# Fitting a nanobody to succinate dehydrogenase assembly factor 2

The nanobody covers a mostly helical surface of succinate dehydrogenase assembly factor 2 from an unclassified Acuticoccus, where leucines, methionines and a tyrosine lie among charged side chains. All the structures and binding outcomes described here are predicted rather than measured.

Target sequence, possibly a single domain of the protein: MSGTTRSSANLAPRRKRLIFQAWHRGTREMDLLMGMFTDEHIDTFTDAELTEFETLLNVPDTVLYRWITEQDEVPDNHRCAILDKIISFHKSRVP

Starting nanobody: EVQLVESGGGVVQPGGSLRLSCAASGSISSIDIMAWYRQAPGKQRELVALIFTGGFTYSADSVKGRFTISRVNAKDTVYLQMNSLRPEDTALYYCYMIEFLDGTADRYWGQGTLVTVSS

Modelled complex:
């Protein structure tokens, strides 16, 4: 019976890469939204949620922003719980 | 053509307050991101604060707790309430807005409004 941390070690590099991707999107404003969301939530994602998030991070900012603000309909292959969390995050941060 | 009209700059003593405003006019469907940048003499332009359509905000550490950004979406207007002003806040303050439309990001800059904090 094993309580090994080996699978956790494999997940740490993936999570680090996704944090980097979220902070380096190419516009300062989207870097802040996506980066701060990722910093707050990445430790809680399951492997399936990491895959969903990875897919969303590959979406161009001009498209992703319109999904986050609910201005455009989200295609079925991008509808996911992680996107709903980002939508909520974007609404919950008030000065 | 879109134009950003800034107002509210001026000269104040340390510890004073100013309120900057900026309204977008022209052919706009809706502004997604609104922000204030500033540039002090001899320094690079820096982000001061930003606000997204749904209420997400960010403020630079140097102004956090002293400056508050807000917006009125129906007027395409952004505000910066600047309290407890310091000499290091002296800069040209630029309004900045982004509209995401049809797969593009259209970016708009104001001409800047000068804030001088002097003792």
């Amino acid at each position: 019976m094993s309580g090994t941390t080996r699978s956790s070690a494999n997940l740490a590099p993936r999570r680090k890469r996704l944090i980097f991707q979220a902070w380096h999107r190419g516009t300062r404003e989207m870097d802040l939204l996506m980066g701060m969301f990722t910093d707050e939530h990445i430790d809680t994602f399951t492997d399936a949620e990491l895959t969903e998030f990875e897919t969303l991070l590959n979406v161009p900012d001009t498209v992703l922003y319109r999904w986050i603000t609910e201005q455009d309909e989200v295609p079925d292959n991008h509808r996911c719980a992680i996107l709903d969390k980002i939508i909520s995050f974007h609404k919950s941060r008030v000065p | 053509e879109v134009q950003l009209v800034e107002s509210g700059g001026g000269v104040v003593q340390p510890g004073g307050s100013l309120r900057l405003s900026c309204a977008a006019s022209g052919s706009i469907s809706s502004i997604d991101i609104m922000a204030w940048y500033r540039q002090a003499p001899g320094k690079q332009r820096e982000l001061v604060a930003l606000i997204f359509t749904g209420g997400f905000t960010y403020s630079a550490d140097s102004v956090k707790g002293r400056f508050t950004i807000s917006r009125v979406n129906a007027k395409d207007t952004v505000y910066l309430q600047m309290n407890s002003l310091r000499p290091e806040d002296t800069a040209l303050y630029y309004c900045y807005m982004i509209e995401f439309l049809d797969g593009t990001a259209d970016r708009y800059w104001g001409q800047g409004t000068l804030v001088t904090v002097s003792s």

Numbering is sequential along each chain and follows no antibody scheme. In the starting model, all three binding loops of the nanobody, CDR1 to CDR3, approach target Glu29 and Tyr65. CDR2 also extends over target Leu32, Leu33 and Met36 toward His90 and Arg93, while CDR3 reaches Thr62.

## p.Ile33Glu

In CDR1, p.Ile33Glu is predicted to be very harmful. The isoleucine rests against target Glu29 and Tyr65, whereas the mutant cannot be placed reliably. An acid beside Glu29 would probably be repelled, besides replacing a nonpolar contact.

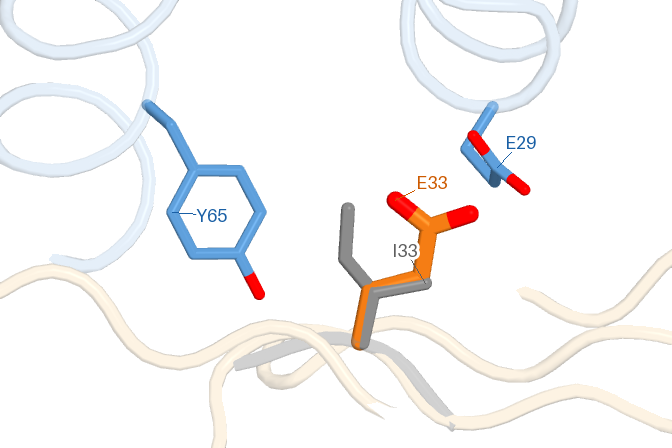
The p.Ile33Glu mutant laid onto the earlier pose, with the old side chain gray, the new one orange and target Glu29 and Tyr65 blue. Each close-up shows one of several predicted models, with close polar atoms joined by dashes; the discussion ignores those that don't recur across predictions.

## p.Phe52Val

The CDR2 change p.Phe52Val is predicted to be strongly harmful. The phenyl ring lies among target Glu29, Met30, Leu33, Tyr65 and His90, and with valine no convincing complex emerges. A short, branched side chain presumably cannot span that patch.

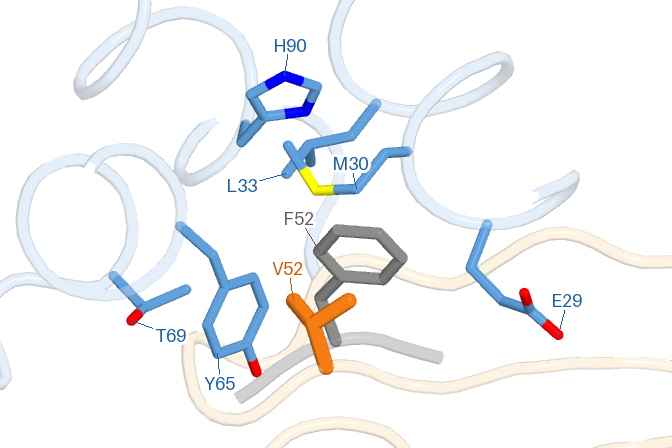
Position 52 in p.Phe52Val, with target Glu29, Met30, Leu33, Tyr65 and His90.

## p.Ile33Gln

Back in CDR1, p.Ile33Gln is predicted to be very harmful. The isoleucine's fit against target Glu29 and Tyr65 gives way to an uncertain pose. Since glutamine is neutral, charge alone cannot explain both results here; the site seems to dislike longer, polar side chains.

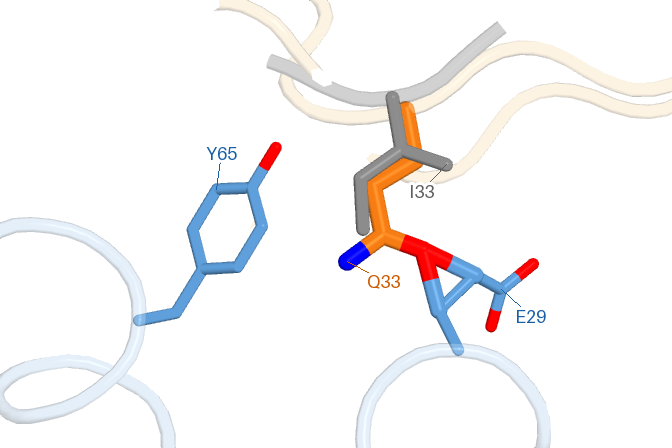
The p.Ile33Gln change beside target Glu29 and Tyr65.

## p.Phe100Asp

For p.Phe100Asp in CDR3, the predicted effect is severely harmful. The phenylalanine leans on target Thr62 and Tyr65, while the mutant has no dependable placement. Aspartate offers much less surface and is probably costly to bury there.

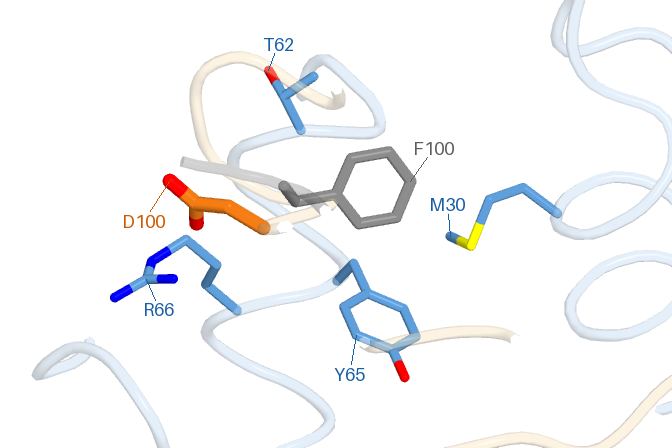
The p.Phe100Asp mutant overlaid on the earlier pose, with target Met30, Thr62, Tyr65 and Arg66.

## p.Thr104Gly

Further along CDR3, p.Thr104Gly is predicted to be harmful. The threonine only grazes target Thr62, so its contacts do little to explain why the mutant's pose becomes uncertain. Glycine may make the loop too flexible.

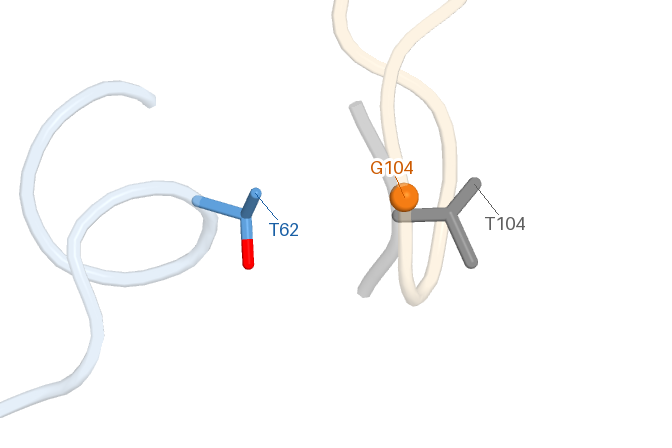
The p.Thr104Gly change near target Thr62.

## p.Leu50Tyr

The p.Leu50Tyr mutant, in CDR2, is predicted to be very harmful. Leucine sits against target Glu29 and Leu32, and tyrosine yields no trustworthy arrangement. The larger, rigid ring may crowd this part of the interface.

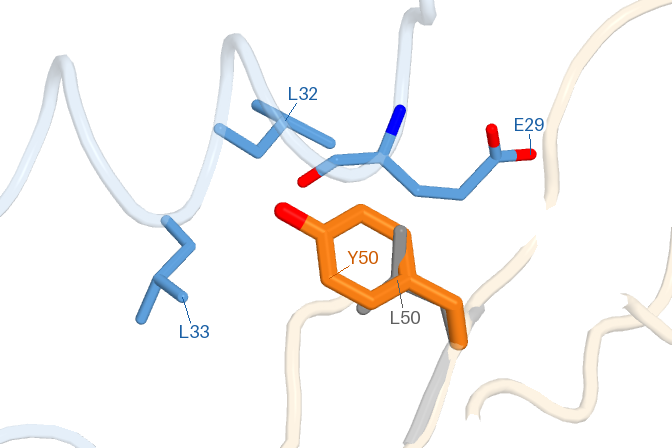
The p.Leu50Tyr mutant superposed on the earlier pose, with target Glu29, Leu32 and Leu33.

## p.Ile33Val

Trimming a carbon from CDR1 with p.Ile33Val is predicted to be helpful, and this becomes the best design so far. Valine keeps the contact with target Glu29 but no longer reaches Tyr65. Elsewhere, binder Arg107 gains a salt bridge to Glu29 and framework Leu47 meets target Arg28.

In exchange, binder Tyr37 loses its hydrogen bond to Glu29, binder Thr53 its backbone bond to Tyr65, and binder Phe52 its contact with target Met30. Binder Asp102 also comes near the like-charged target Asp72. The smaller, still nonpolar side chain may let the interface settle more favorably overall.

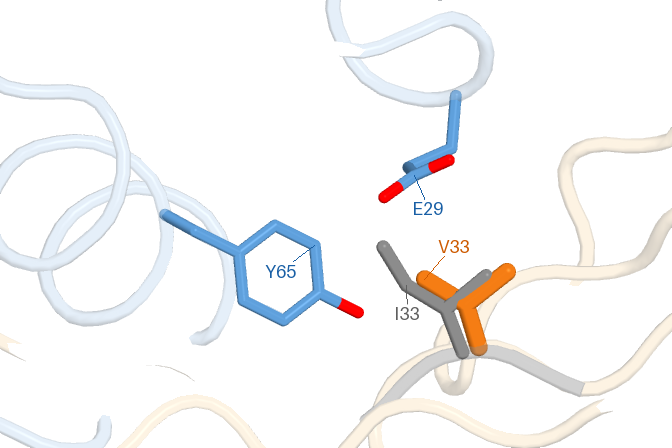
The p.Ile33Val change with target Glu29 and Tyr65.

## p.Phe52Gln

On the Val33 background, p.Phe52Gln is predicted to be harmless, with no gain, and is not kept. The ring's contacts with target Glu29, Leu33, Tyr65 and His90 are replaced by a hydrogen bond to Arg28 in a different pose. The tie therefore says little about whether glutamine suits the original site.

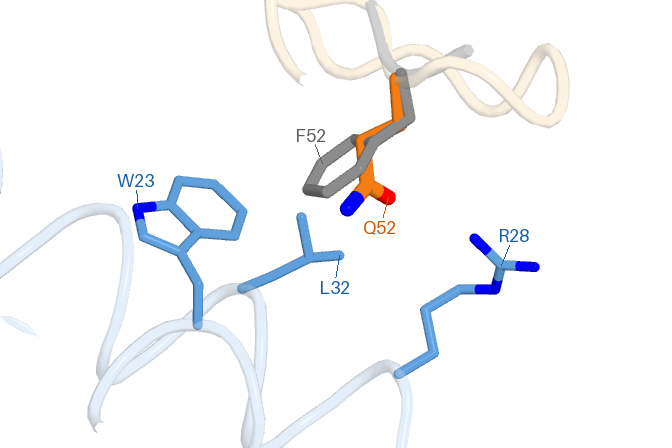
The p.Phe52Gln change, with the old binder laid onto the new pose near target Trp23, Arg28 and Leu32.

## p.Ile98His

In CDR3, p.Ile98His is predicted to be harmful. Isoleucine touches target Glu29; histidine does too, adding a hydrogen bond to it and a contact with Thr27. However, the nanobody shifts, and its Leu47, Gly54 and Phe56 lose their respective interactions with target Arg28, His90 and Met36. Those losses plausibly outweigh the local gain.

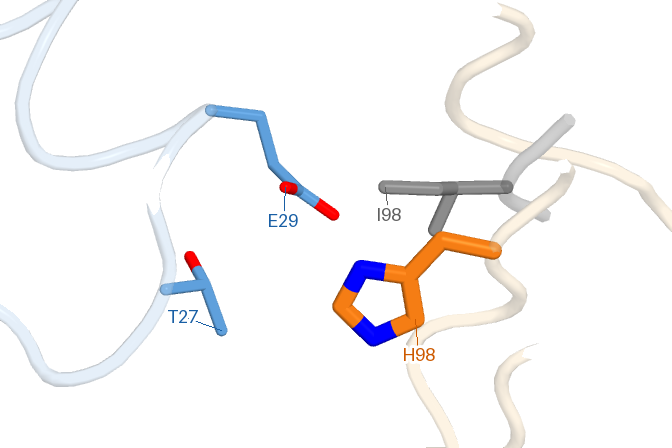
The p.Ile98His change beside target Thr27 and Glu29.

## p.Tyr96Gln

At the base of CDR3, p.Tyr96Gln is predicted to be harmless, leaving the best design so far in place. Both side chains merely brush target Glu29. Binder Asp102 is no longer close to target Asp72, but this brings no evident benefit.

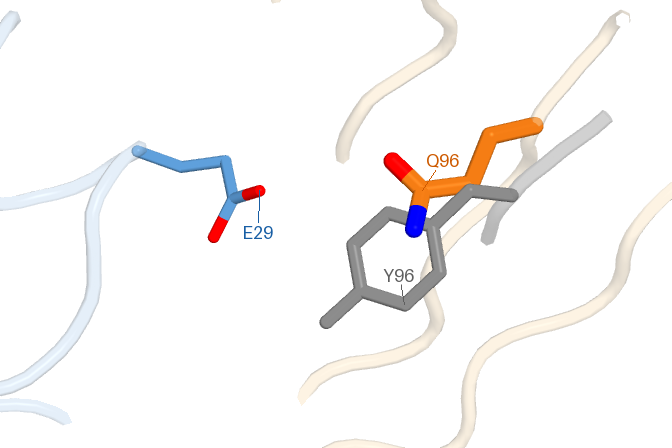
The p.Tyr96Gln change near target Glu29.

## p.Phe56Asp

The CDR2 change p.Phe56Asp is predicted to be very helpful, and it joins Val33 in the best design so far. Phenylalanine spreads across target Leu32, Leu33, Met36, Phe89, His90 and Arg93, with a backbone hydrogen bond to His90. Aspartate touches only His90 and Arg93, hydrogen bonding to the first and forming a salt bridge with the second. Matching this basic corner seems to matter more than covering it broadly.

Elsewhere, binder Asp32 trades a hydrogen bond with target Gln71 for a salt bridge with Arg66, and binder Val33 reaches target Tyr65. Binder Phe52 leaves His90 and takes over the contact with target Leu32 from binder Leu50. These adjustments may contribute too.

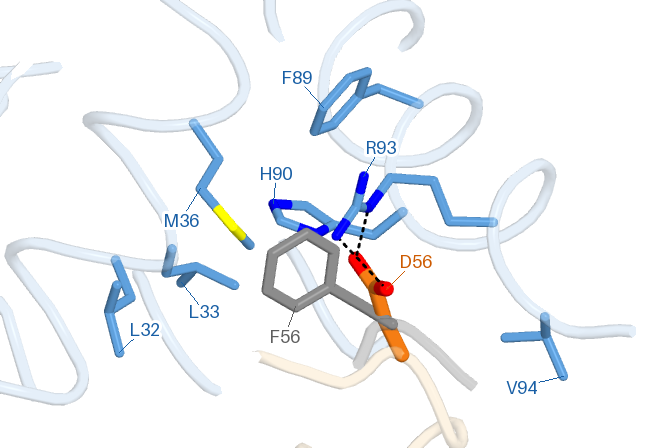
The p.Phe56Asp change among target Leu32, Leu33, Met36, Phe89, His90 and Arg93.

## p.Phe100Leu

With Val33 and Asp56 in place, p.Phe100Leu is predicted to be strongly harmful. The ring now covers target Thr62, Tyr65 and Arg66, and the leucine mutant finds no well-defined pose. Together with the aspartate result, this suggests a need for a broad aromatic face, beyond hydrophobicity alone.

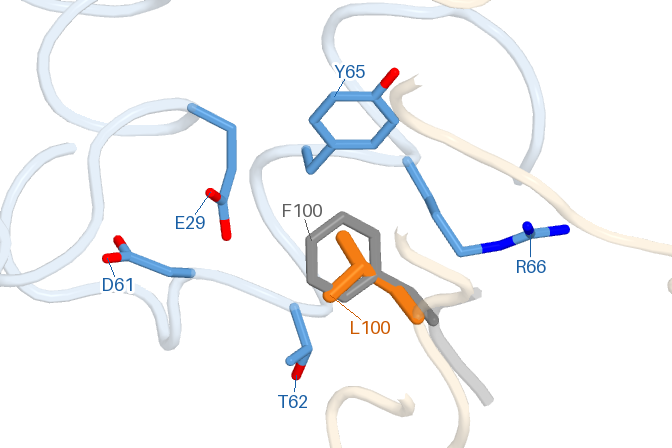
The p.Phe100Leu mutant laid onto the earlier pose, with target Glu29, Asp61, Thr62, Tyr65 and Arg66.

## p.Arg107Lys

Exchanging basic residues in CDR3, p.Arg107Lys is predicted to be harmless but no better, so arginine stays. The salt bridge to target Glu29 gives way to glancing contact with Thr27 and Glu29, and binder Tyr58 leaves target Met36. That bridge appears dispensable here, though lysine does preserve the charge.

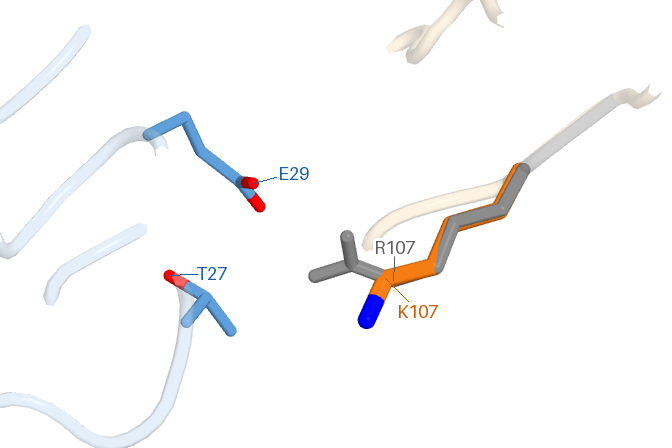
The p.Arg107Lys change with target Thr27 and Glu29.

## p.Phe52Asp

Placing an acid in CDR2 with p.Phe52Asp is predicted to be severely harmful. Phenylalanine nestles against target Leu32, Leu33 and Tyr65, whereas aspartate pairs with target Arg28 in another binding arrangement. A charge probably suits the nonpolar patch poorly, and the new salt bridge does not appear to compensate.

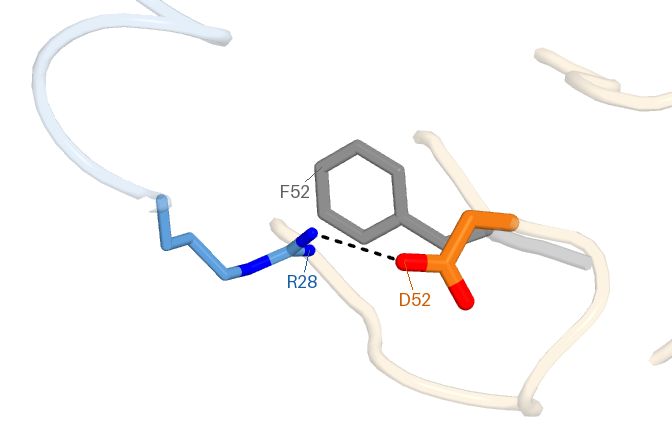
The p.Phe52Asp change near target Arg28, with the old binder overlaid on the new pose.

## p.Asp56Ala

Removing a CDR2 carboxylate through p.Asp56Ala is predicted to be harmful. Alanine still touches target His90 and Arg93 but makes neither the hydrogen bond nor the salt bridge. This supports the idea that aspartate contributes through its polar interactions, beyond simply being smaller than phenylalanine.

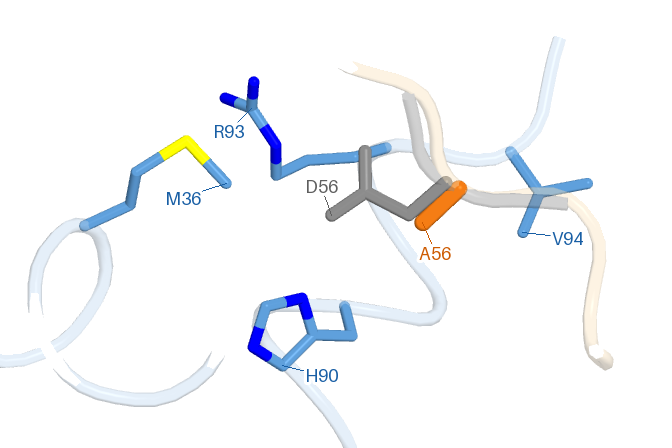
The p.Asp56Ala change with target Met36, His90, Arg93 and Val94.

## p.Thr53Ser

For p.Thr53Ser in CDR2, the predicted effect is harmless, essentially a tie, and threonine is retained. Serine preserves the backbone and side-chain hydrogen bonds to target Tyr65 and the contacts with Thr69 and Gln71, and it also rests against Tyr65. Threonine's methyl group seems unimportant.

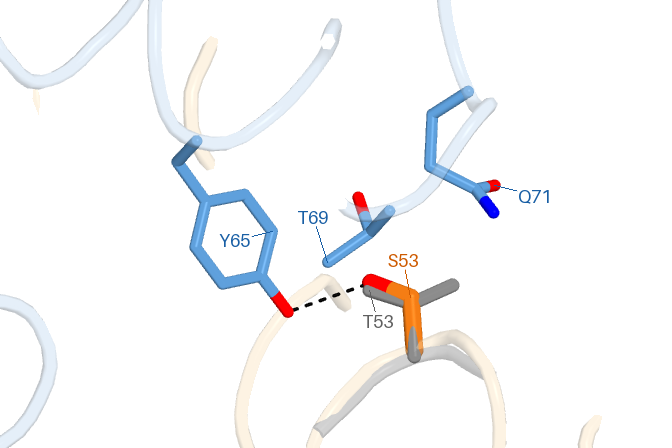
The p.Thr53Ser change beside target Tyr65, Thr69 and Gln71.

## p.Asp32Asn

In CDR1, p.Asp32Asn is predicted to be very harmful. Aspartate lies against target Tyr65, makes a backbone hydrogen bond to it and forms a salt bridge with Arg66. Asparagine holds no consistent contact, and the nanobody sits differently. Because the two side chains are similar in size, the charge probably helps anchor the pose.

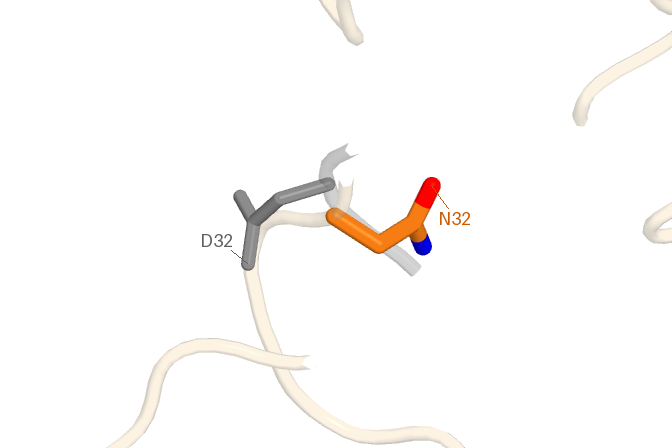
The p.Asp32Asn change, with the old binder superposed on the new pose.

## The design with p.Ile33Val and p.Phe56Asp

The best design overall carries p.Ile33Val and p.Phe56Asp. It is predicted to be far better than the starting nanobody, and its interface is modelled with confidence.

Final nanobody: EVQLVESGGGVVQPGGSLRLSCAASGSISSIDVMAWYRQAPGKQRELVALIFTGGDTYSADSVKGRFTISRVNAKDTVYLQMNSLRPEDTALYYCYMIEFLDGTADRYWGQGTLVTVSS

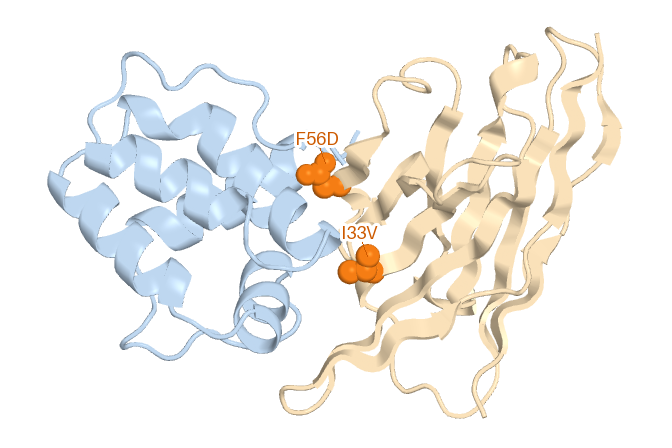
The whole final complex, with the target pale blue, the binder pale orange and the side chains from p.Ile33Val and p.Phe56Asp as orange spheres.

The predictions favor an aromatic center flanked by acids. Binder Phe52 covers target Leu32, Leu33 and Tyr65, while binder Phe100 meets Thr62, Tyr65 and Arg66. Binder Asp32 pairs with target Arg66, and binder Asp56 with His90 and Arg93. A small nonpolar residue is favored at binder position 33, and either threonine or serine at 53 can hydrogen bond to Tyr65. Binder positions 96 and 107 tolerate glutamine and lysine, respectively.

Within the binder, the predictions argue against long polar side chains at 33, neutralizing either of those acids, or giving up the ring at 100. At 52, valine and aspartate fare badly, and glutamine breaks even only in another pose. They also favor keeping Leu50 and Ile98 over the ring-bearing replacements tried, and Thr104 over glycine.